User: Which surface of this BTB domain-containing protein is the nanobody to cover?

Target: MHQQFILSRSCELTQASFDALNEMRKQNVLCDVTLLVNNMEIPGHKAVLASYSPYFCAMFTESQQDRIILQGVDPHALKLLIEYLYTSTLEINKENVVDLLTAANLLQLTDVRDACCDYLRTQ

Starting nanobody: QVQLVESGGGLVQAGGSLRLSCAASGFTEPPLLMAWYRQAPGKEREWVAAILVGDGYTKYADSVKGRFTISRDNAKNTVYLQMNSLKPEDTAVYYCYVISADEYWGQGTQVTVSA

Here is the predicted structure of the unmutated complex.
């Protein structure tokens, strides 16, 4: 009988890996997709986007497009959501809550929608 | 059962005005945000205007700023969209949107602006 030895990394080390990927995203390093919204280009890594967003998962598994035009969302809200997918951190405030809801509905991010609703209840 | 009933749509000439109403009823938790979206044929649904129920803060899409005004009747859970200086580009189905415990959409009301 062969016994297994398993090494597991802590949650903090896993977040450090995504922080490094986020720095790569900001520097357009190893990015394989660009999101186009109005006048803004947002580079990203398909694997990261698809792992958190069912919208991106369906899109990237059905086609090999690397430039994606998004309509009907605010570019700053989309940028915040893309960064959230890497950092697990999102600031919600009065100025951005409607734009975040609109973008979260497009990307099918139910946790963001729920957080926006929680924010509104405290107001 | 939550119901959102839009009214006030119709046909109007460019430069004209319309006032949309959305009567919201059946909520078990109070509305938190009320808004209007619109969808023109062949286009994505887009946000137009929103009002936060708590303090009355309003925000508008750039394409309608200065022409449209969102307001609500605090006593009735009714939200309005006053649309002035209408343009053919404003032609769309206008949807009421409300957040409370969940999100809710109205059935839509048609606004047609002729040249």
């Amino acid at each position: 009988m062969h016994q297994q030895f398993i090494l597991s990394r802590s949650c903090e080390l896993t977040q450090a890996s995504f922080d490094a990927l986020n720095e790569m995203r900001k520097q357009n390093v190893l990015c394989d997709v660009t999101l186009l919204v109005n006048n803004m280009e947002i580079p990203g890594h398909k694997a990261v986007l698809a792992s958190y967003s069912p919208y991106f998962c369906a899109m990237f598994t059905e086609s090999q497009q690397d430039r994606i035009i998004l309509q009907g969302v605010d570019p700053h809200a989309l940028k915040l959501l893309i960064e959230y997918l890497y950092t697990s951190t999102l600031e919600i405030n009065k100025e951005n809550v409607v734009d975040l809801l609109t973008a979260a509905n497009l990307l099918q991010l139910t946790d963001v929608r729920d957080a926006c609703c929680d924010y509104l209840r405290t107001q | 059962q939550v119901q959102l009933v839009e009214s006030g749509g119709g046909l109007v000439q460019a430069g004209g005005s319309l006032r949309l109403s959305c009567a919201a009823s059946g909520f078990t938790e109070p509305p938190l945000l009320m808004a209007w979206y619109r969808q023109a044929p062949g286009k994505e649904r887009e946000w137009v205007a929103a009002i936060l129920v708590g303090d009355g803060y309003t925000k508008y899409a750039d394409s309608v700023k200065g022409r449209f005004t969102i307001s609500r009747d605090n006593a009735k859970n009714t939200v309005y969209l006053q649309m002035n200086s209408l343009k053919p580009e404003d032609t769309a189905v206008y949807y009421c949107y409300v957040i409370s415990a969940d999100e809710y959409w109205g059935q839509g009301t048609q606004v047609t602006v002729s040249a």

Expert: A mostly helical patch between target residues Lys94 and Arg121, although the starting nanobody has no reliable placement. All structures and binding outcomes here are computed predictions, not measurements. Numbering is sequential along each chain, without an antibody scheme.

User: Each variant is compared with the best design so far, the template. What is your verdict on binder Glu29 to Trp in CDR1, which has no contacts to go on: help, hindrance or neither?

Expert: A predicted hindrance. Neither version settles on the target, so contacts cannot explain it.

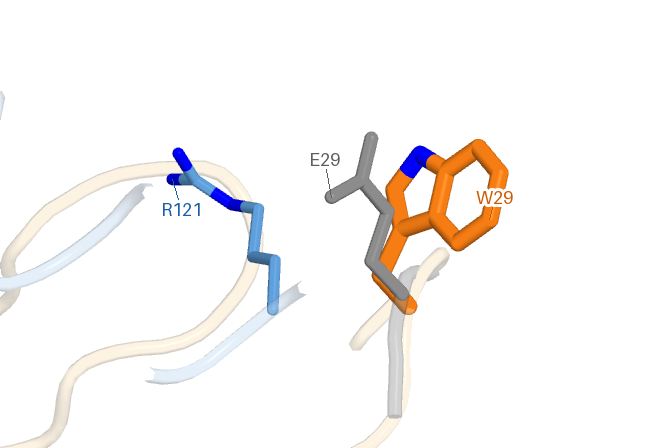
Binder Glu29 to Trp near target Arg121, with the old side chain gray, the new orange and target residues blue. Each close-up shows one of several predicted models, with close polar atoms joined by dashes; some don't hold up in repeat predictions, and the text doesn't count them.

User: Does binder Ser100 to Pro, in the likewise unplaced CDR3, bring stronger binding?

Expert: Yes, far stronger predicted binding, and this becomes the template. The nanobody now docks, with Pro100 grazing target Cys117 and Arg121. So little contact suggests that proline works by stiffening the loop.

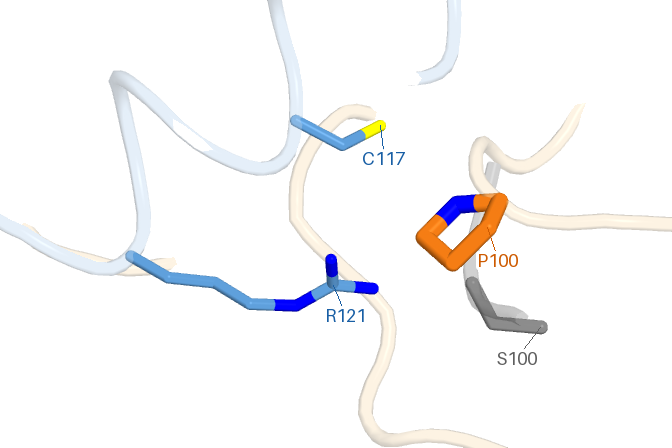
Binder Ser100 to Pro near target Cys117 and Arg121, with the old binder overlaid on the new pose.

User: Binder Leu33 in CDR1 rests against target Val98 and Leu101. Real talk, is Leu33 to Ile bad news?

Expert: Yes, predicted binding suffers. Ile33 meets target Leu120 instead, and binder Tyr37 and Tyr97 lose contacts with target Asn105. Branching nearer the backbone may disturb the fit.

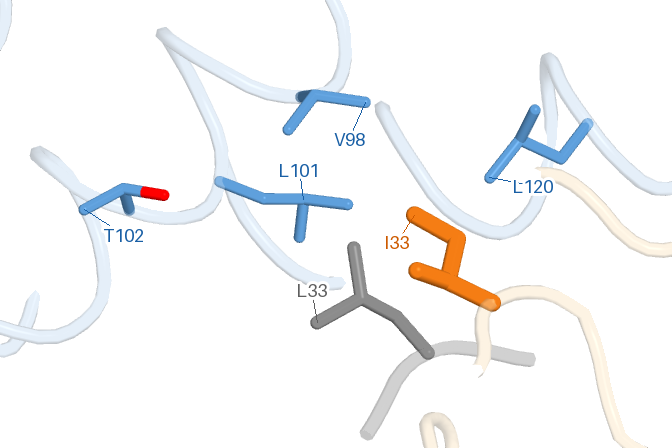
Binder Leu33 to Ile among target Val98, Leu101, Thr102 and Leu120.

User: Binder Glu29 forms a salt bridge with target Arg121. In CDR3, Ile99 touches target Leu101 and Asn105, and Pro100 grazes target Cys117 and Arg121. Do Glu29 to Asp, Ile99 to Val and Pro100 to Ala together strengthen or weaken the complex?

Expert: They weaken the modelled complex. Asp29 has no steady partner, Val99 touches target Cys117, and Ala100 makes a backbone hydrogen bond to target Arg121. Shorter side chains and a looser loop may both contribute.

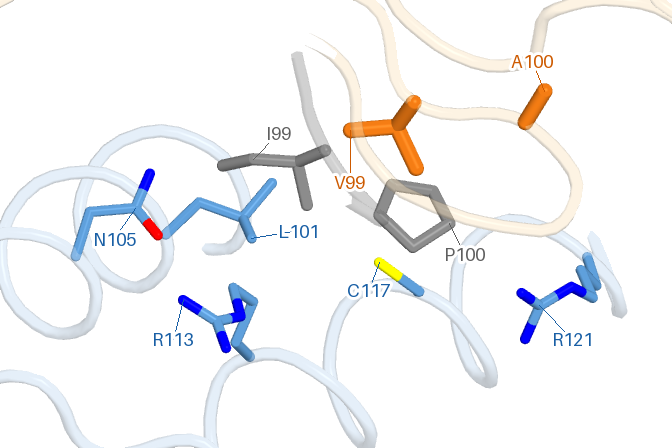
Binder Ile99 to Val and Pro100 to Ala near target Leu101, Asn105, Cys117 and Arg121.

User: Binder Leu52 in CDR2 contacts target Val98 and Leu120. Is Leu52 to Ile a help, a hindrance or neither?

Expert: Neither, really, in the prediction, so the template stays. The pose shifts, and Ile52 keeps only target Leu120. Gains elsewhere, such as binder Trp47 against target Val98, may offset the losses.

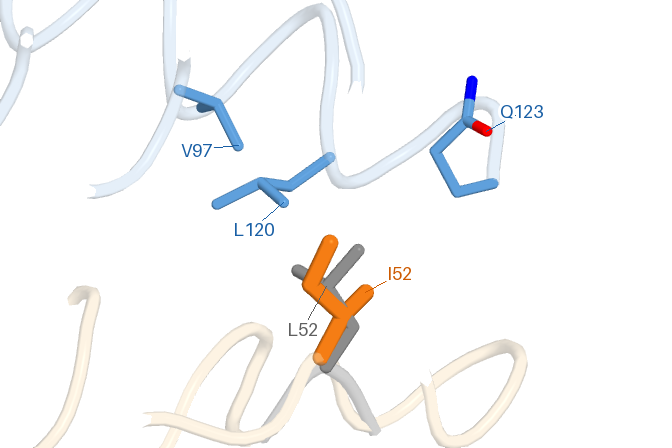
Binder Leu52 to Ile near target Val97, Leu120 and Gln123, with the old binder overlaid on the new pose.

User: Binder Glu29 still pairs with target Arg121, binder Ile99 touches target Leu101 and Asn105, and CDR3's Glu103 has no steady contact. Do Glu29 to Asp, Ile99 to Leu and Glu103 to Asp bring stronger binding?

Expert: Yes, stronger binding is predicted, and all three enter the template. Leu99 lies against target Leu101, Arg113 and Cys117, while neither aspartate holds a contact. Leucine's broader packing is a plausible cause, though this variant cannot separate the edits.

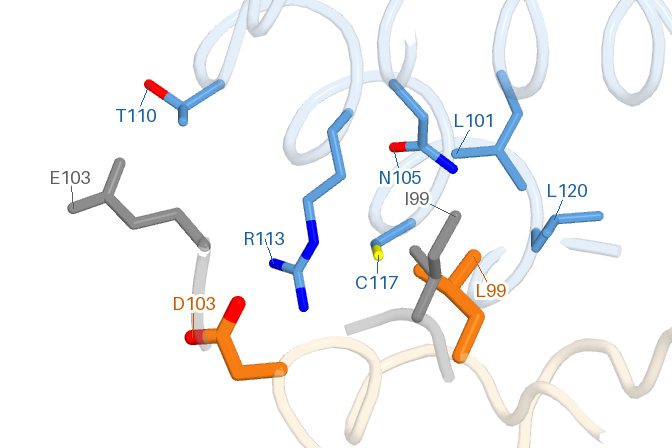
Binder Ile99 to Leu and Glu103 to Asp near target Leu101, Asn105, Arg113 and Cys117.

User: In CDR2, Tyr57 leans on target Lys94. Binder Lys59 touches target Val98, forms a salt bridge with Asp99 and hydrogen-bonds to Glu95's backbone. Are Tyr57 to Arg and Lys59 to Asn bad news?

Expert: Yes, predicted binding suffers badly, and no dependable pose remains. Arginine may repel target Lys94, while neutral asparagine cannot keep the salt bridge. Either could be responsible.

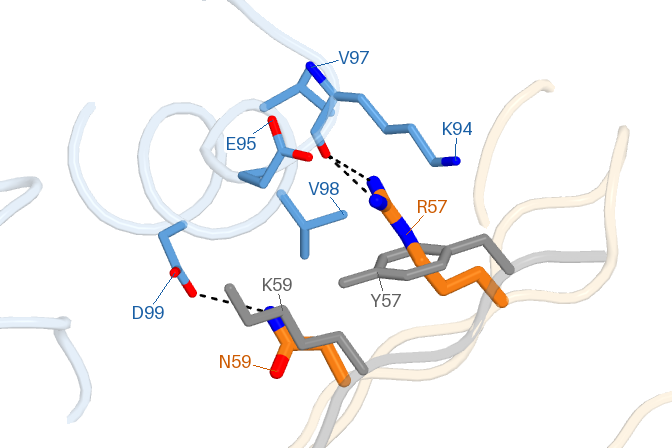
Binder Tyr57 to Arg and Lys59 to Asn near target Lys94, Glu95, Val98 and Asp99.

User: Binder Leu52 now touches only target Leu120. Does Leu52 to Phe strengthen or weaken the complex?

Expert: It greatly weakens the predicted complex, leaving the placement uncertain. The ring is probably too bulky for this spot.

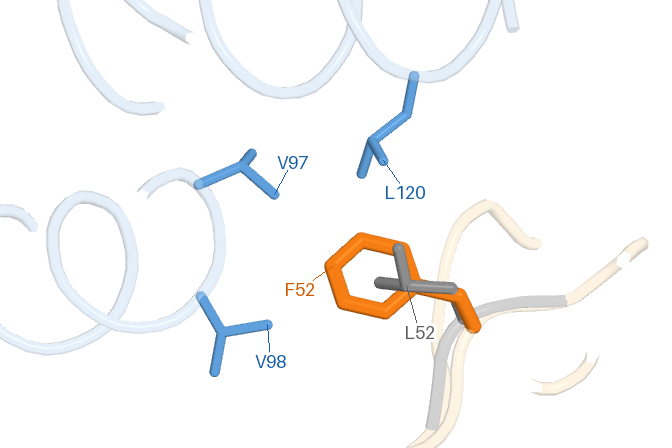
Binder Leu52 to Phe near target Val97, Val98 and Leu120, with the variant overlaid on the earlier pose.

User: CDR1's Leu32 nestles against target Cys117, Leu120 and Arg121, binder Leu52 shares that Leu120, and CDR3's Asp102 forms a salt bridge with target Arg113. Your verdict on Leu32 to Tyr, Leu52 to Pro and Asp102 to Ser?

Expert: A large predicted hindrance, with no convincing docking. Added bulk, a constrained backbone and a lost charge are all possible causes.

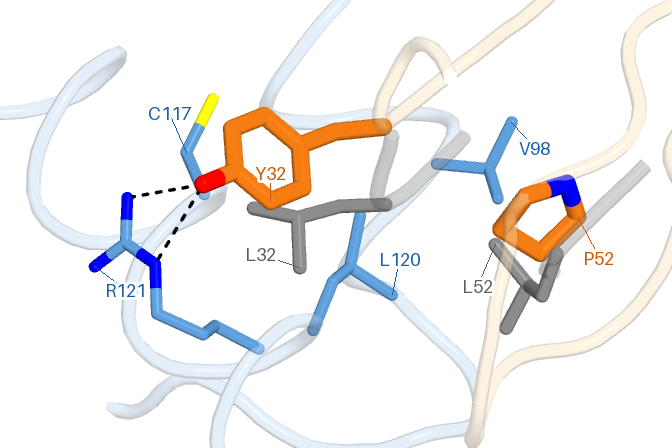
Binder Leu32 to Tyr and Leu52 to Pro near target Val98, Cys117, Leu120 and Arg121.

User: With binder Leu32 against those same three target residues, does Leu32 to Met bring stronger binding?

Expert: No, predicted binding weakens sharply. Met32 keeps all three partners, though binder Leu33 loses target Leu120 and binder Ala50 loses target Val98. The contacts hardly explain so large a drop.

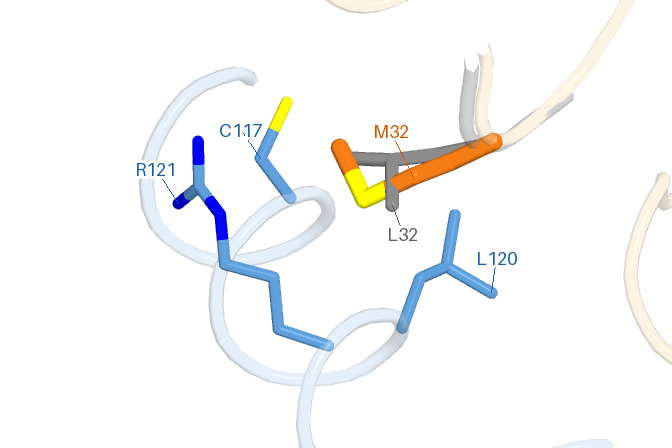
Binder Leu32 to Met beside target Cys117, Leu120 and Arg121.

User: Binder Tyr97 in CDR3 hydrogen-bonds to target Asn105. Is Tyr97 to Trp bad news?

Expert: Yes, computed binding suffers. Trp97 only brushes that asparagine, and binder Leu33 loses target Leu101. Tyrosine's hydroxyl probably suits the polar amide better.

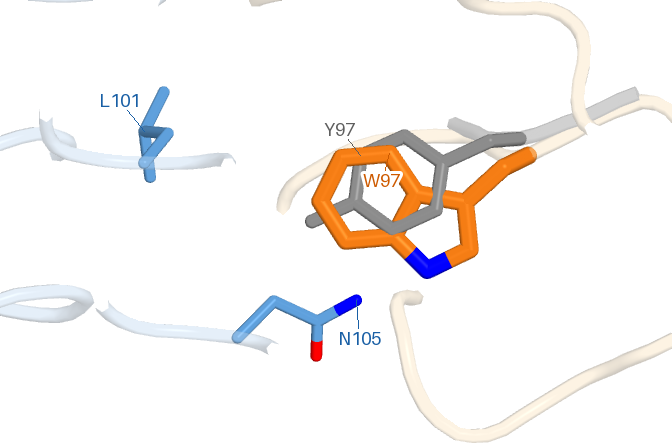
Binder Tyr97 to Trp near target Leu101 and Asn105.

User: Binder Leu99 spans target Leu101, Arg113 and Cys117. Does Leu99 to Ile strengthen or weaken the complex?

Expert: It weakens the modelled complex greatly. Ile99 retains only target Leu101, and binder Leu32 and Leu33 both lose target Leu120. This lone reversal supports crediting leucine's shape for the earlier three-edit gain.

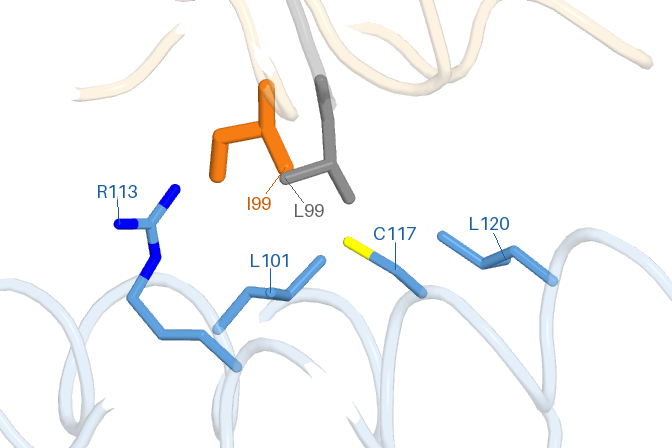
Binder Leu99 to Ile among target Leu101, Arg113, Cys117 and Leu120.

User: Back at binder Leu32, against target Cys117, Leu120 and Arg121, is Leu32 to Phe a help, a hindrance or neither?

Expert: A severe predicted hindrance, and the nanobody loses its defined position. Since methionine also fares poorly, this site seems to need leucine's shape as well as its hydrophobicity.

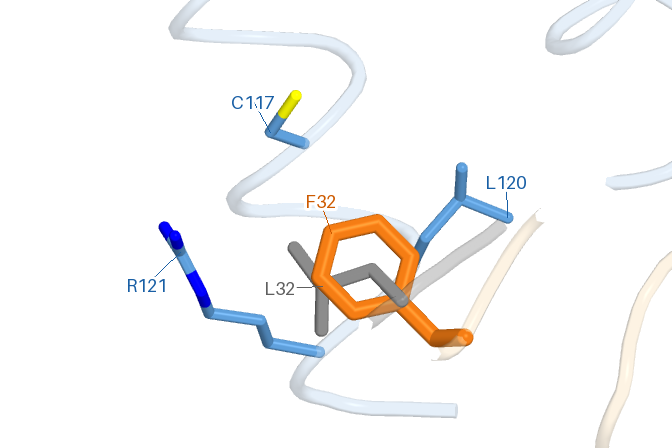
Binder Leu32 to Phe beside target Cys117, Leu120 and Arg121.

User: Binder Asp102 pairs with target Arg113. Does Asp102 to Lys bring stronger binding than the template's?

Expert: No, binding is expected to weaken greatly. Lys102 scarcely reaches the arginine, probably because attraction has become repulsion.

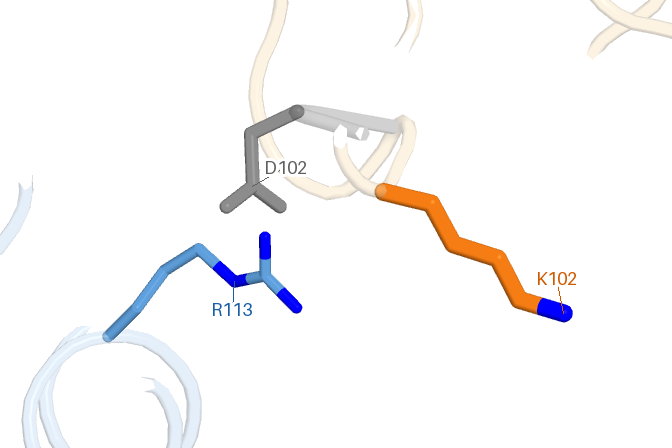
Binder Asp102 to Lys near target Arg113, with the old binder overlaid on the new pose.

User: Binder Pro100 now makes a backbone hydrogen bond to target Arg113. Real talk, is Pro100 to Lys bad news?

Expert: Yes, predicted binding suffers heavily, and no clear pose survives. Lysine may loosen the loop while bringing positive charge near the target's arginines.

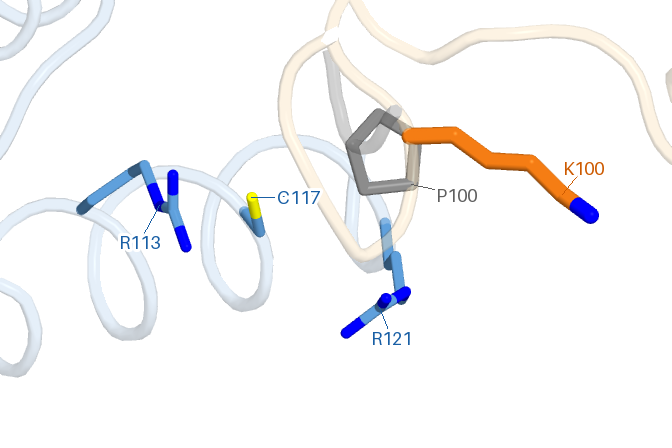
Binder Pro100 to Lys near target Arg113, Cys117 and Arg121.

User: Binder Leu52 touches target Leu120, and binder Tyr57 rests on target Lys94. Do Leu52 to Ile and Tyr57 to Glu strengthen or weaken the complex?

Expert: They strengthen the predicted complex, and both are kept. Ile52 contacts target Val98 and Leu120, while Glu57 stays against target Lys94 and adds a salt bridge. Ile52 alone is neutral on an earlier template, which points toward the charge pair, but Glu57 is never tested alone.

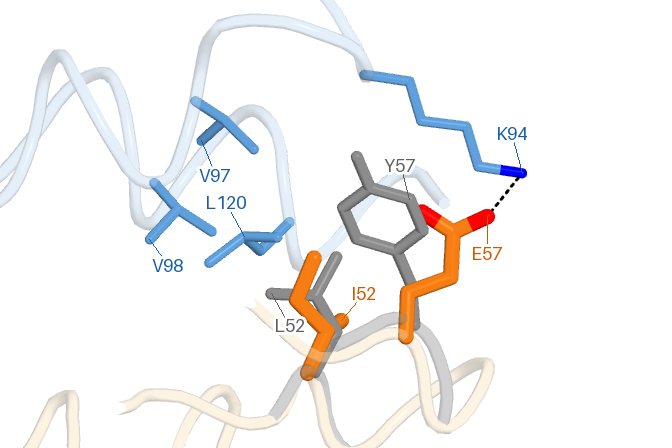
Binder Leu52 to Ile and Tyr57 to Glu near target Lys94, Val98 and Leu120.

User: Which design is best overall?

Expert: The one carrying Asp29, Ile52, Glu57, Leu99, Pro100 and Asp103: QVQLVESGGGLVQAGGSLRLSCAASGFTDPPLLMAWYRQAPGKEREWVAAIIVGDGETKYADSVKGRFTISRDNAKNTVYLQMNSLKPEDTAVYYCYVLPADDYWGQGTQVTVSA

Its predicted binding is far better than the start's, with moderate confidence in the interface.

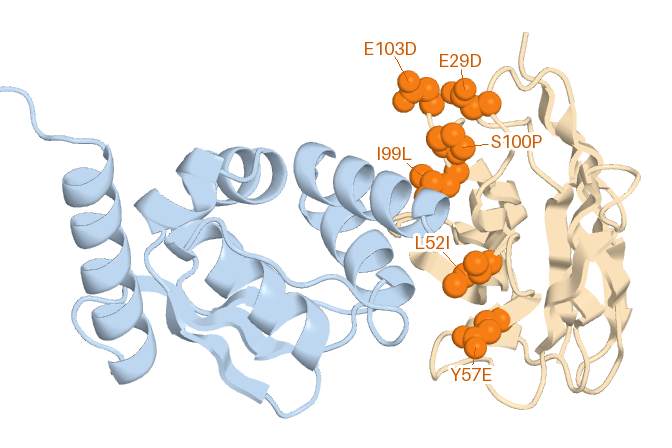
The whole final complex, with the target pale blue, the binder pale orange and side chains that differ from the start as orange spheres.

User: What does this target want from a binder?

Expert: The predictions favor an aliphatic center, with binder Leu32, Leu33, Ile52 and Leu99 covering target Val98, Leu101, Cys117 and Leu120, and binder Pro100 probably steadying CDR3. Around it they favor complementary charges: binder Asp55 and Glu57 with target Lys94, binder Lys59 with target Asp99, and binder Asp102 with target Arg113. Binder Tyr37 and Tyr97 hydrogen-bond to target Asn105, and framework Trp47 covers target Thr102.

On the binder, the predictions argue against phenylalanine at 32 or 52, methionine at 32, tryptophan at 29 or 97, and lysine at 100 or 102. Even branching matters: isoleucine is acceptable at 52, but leucine is favored at 33 and 99.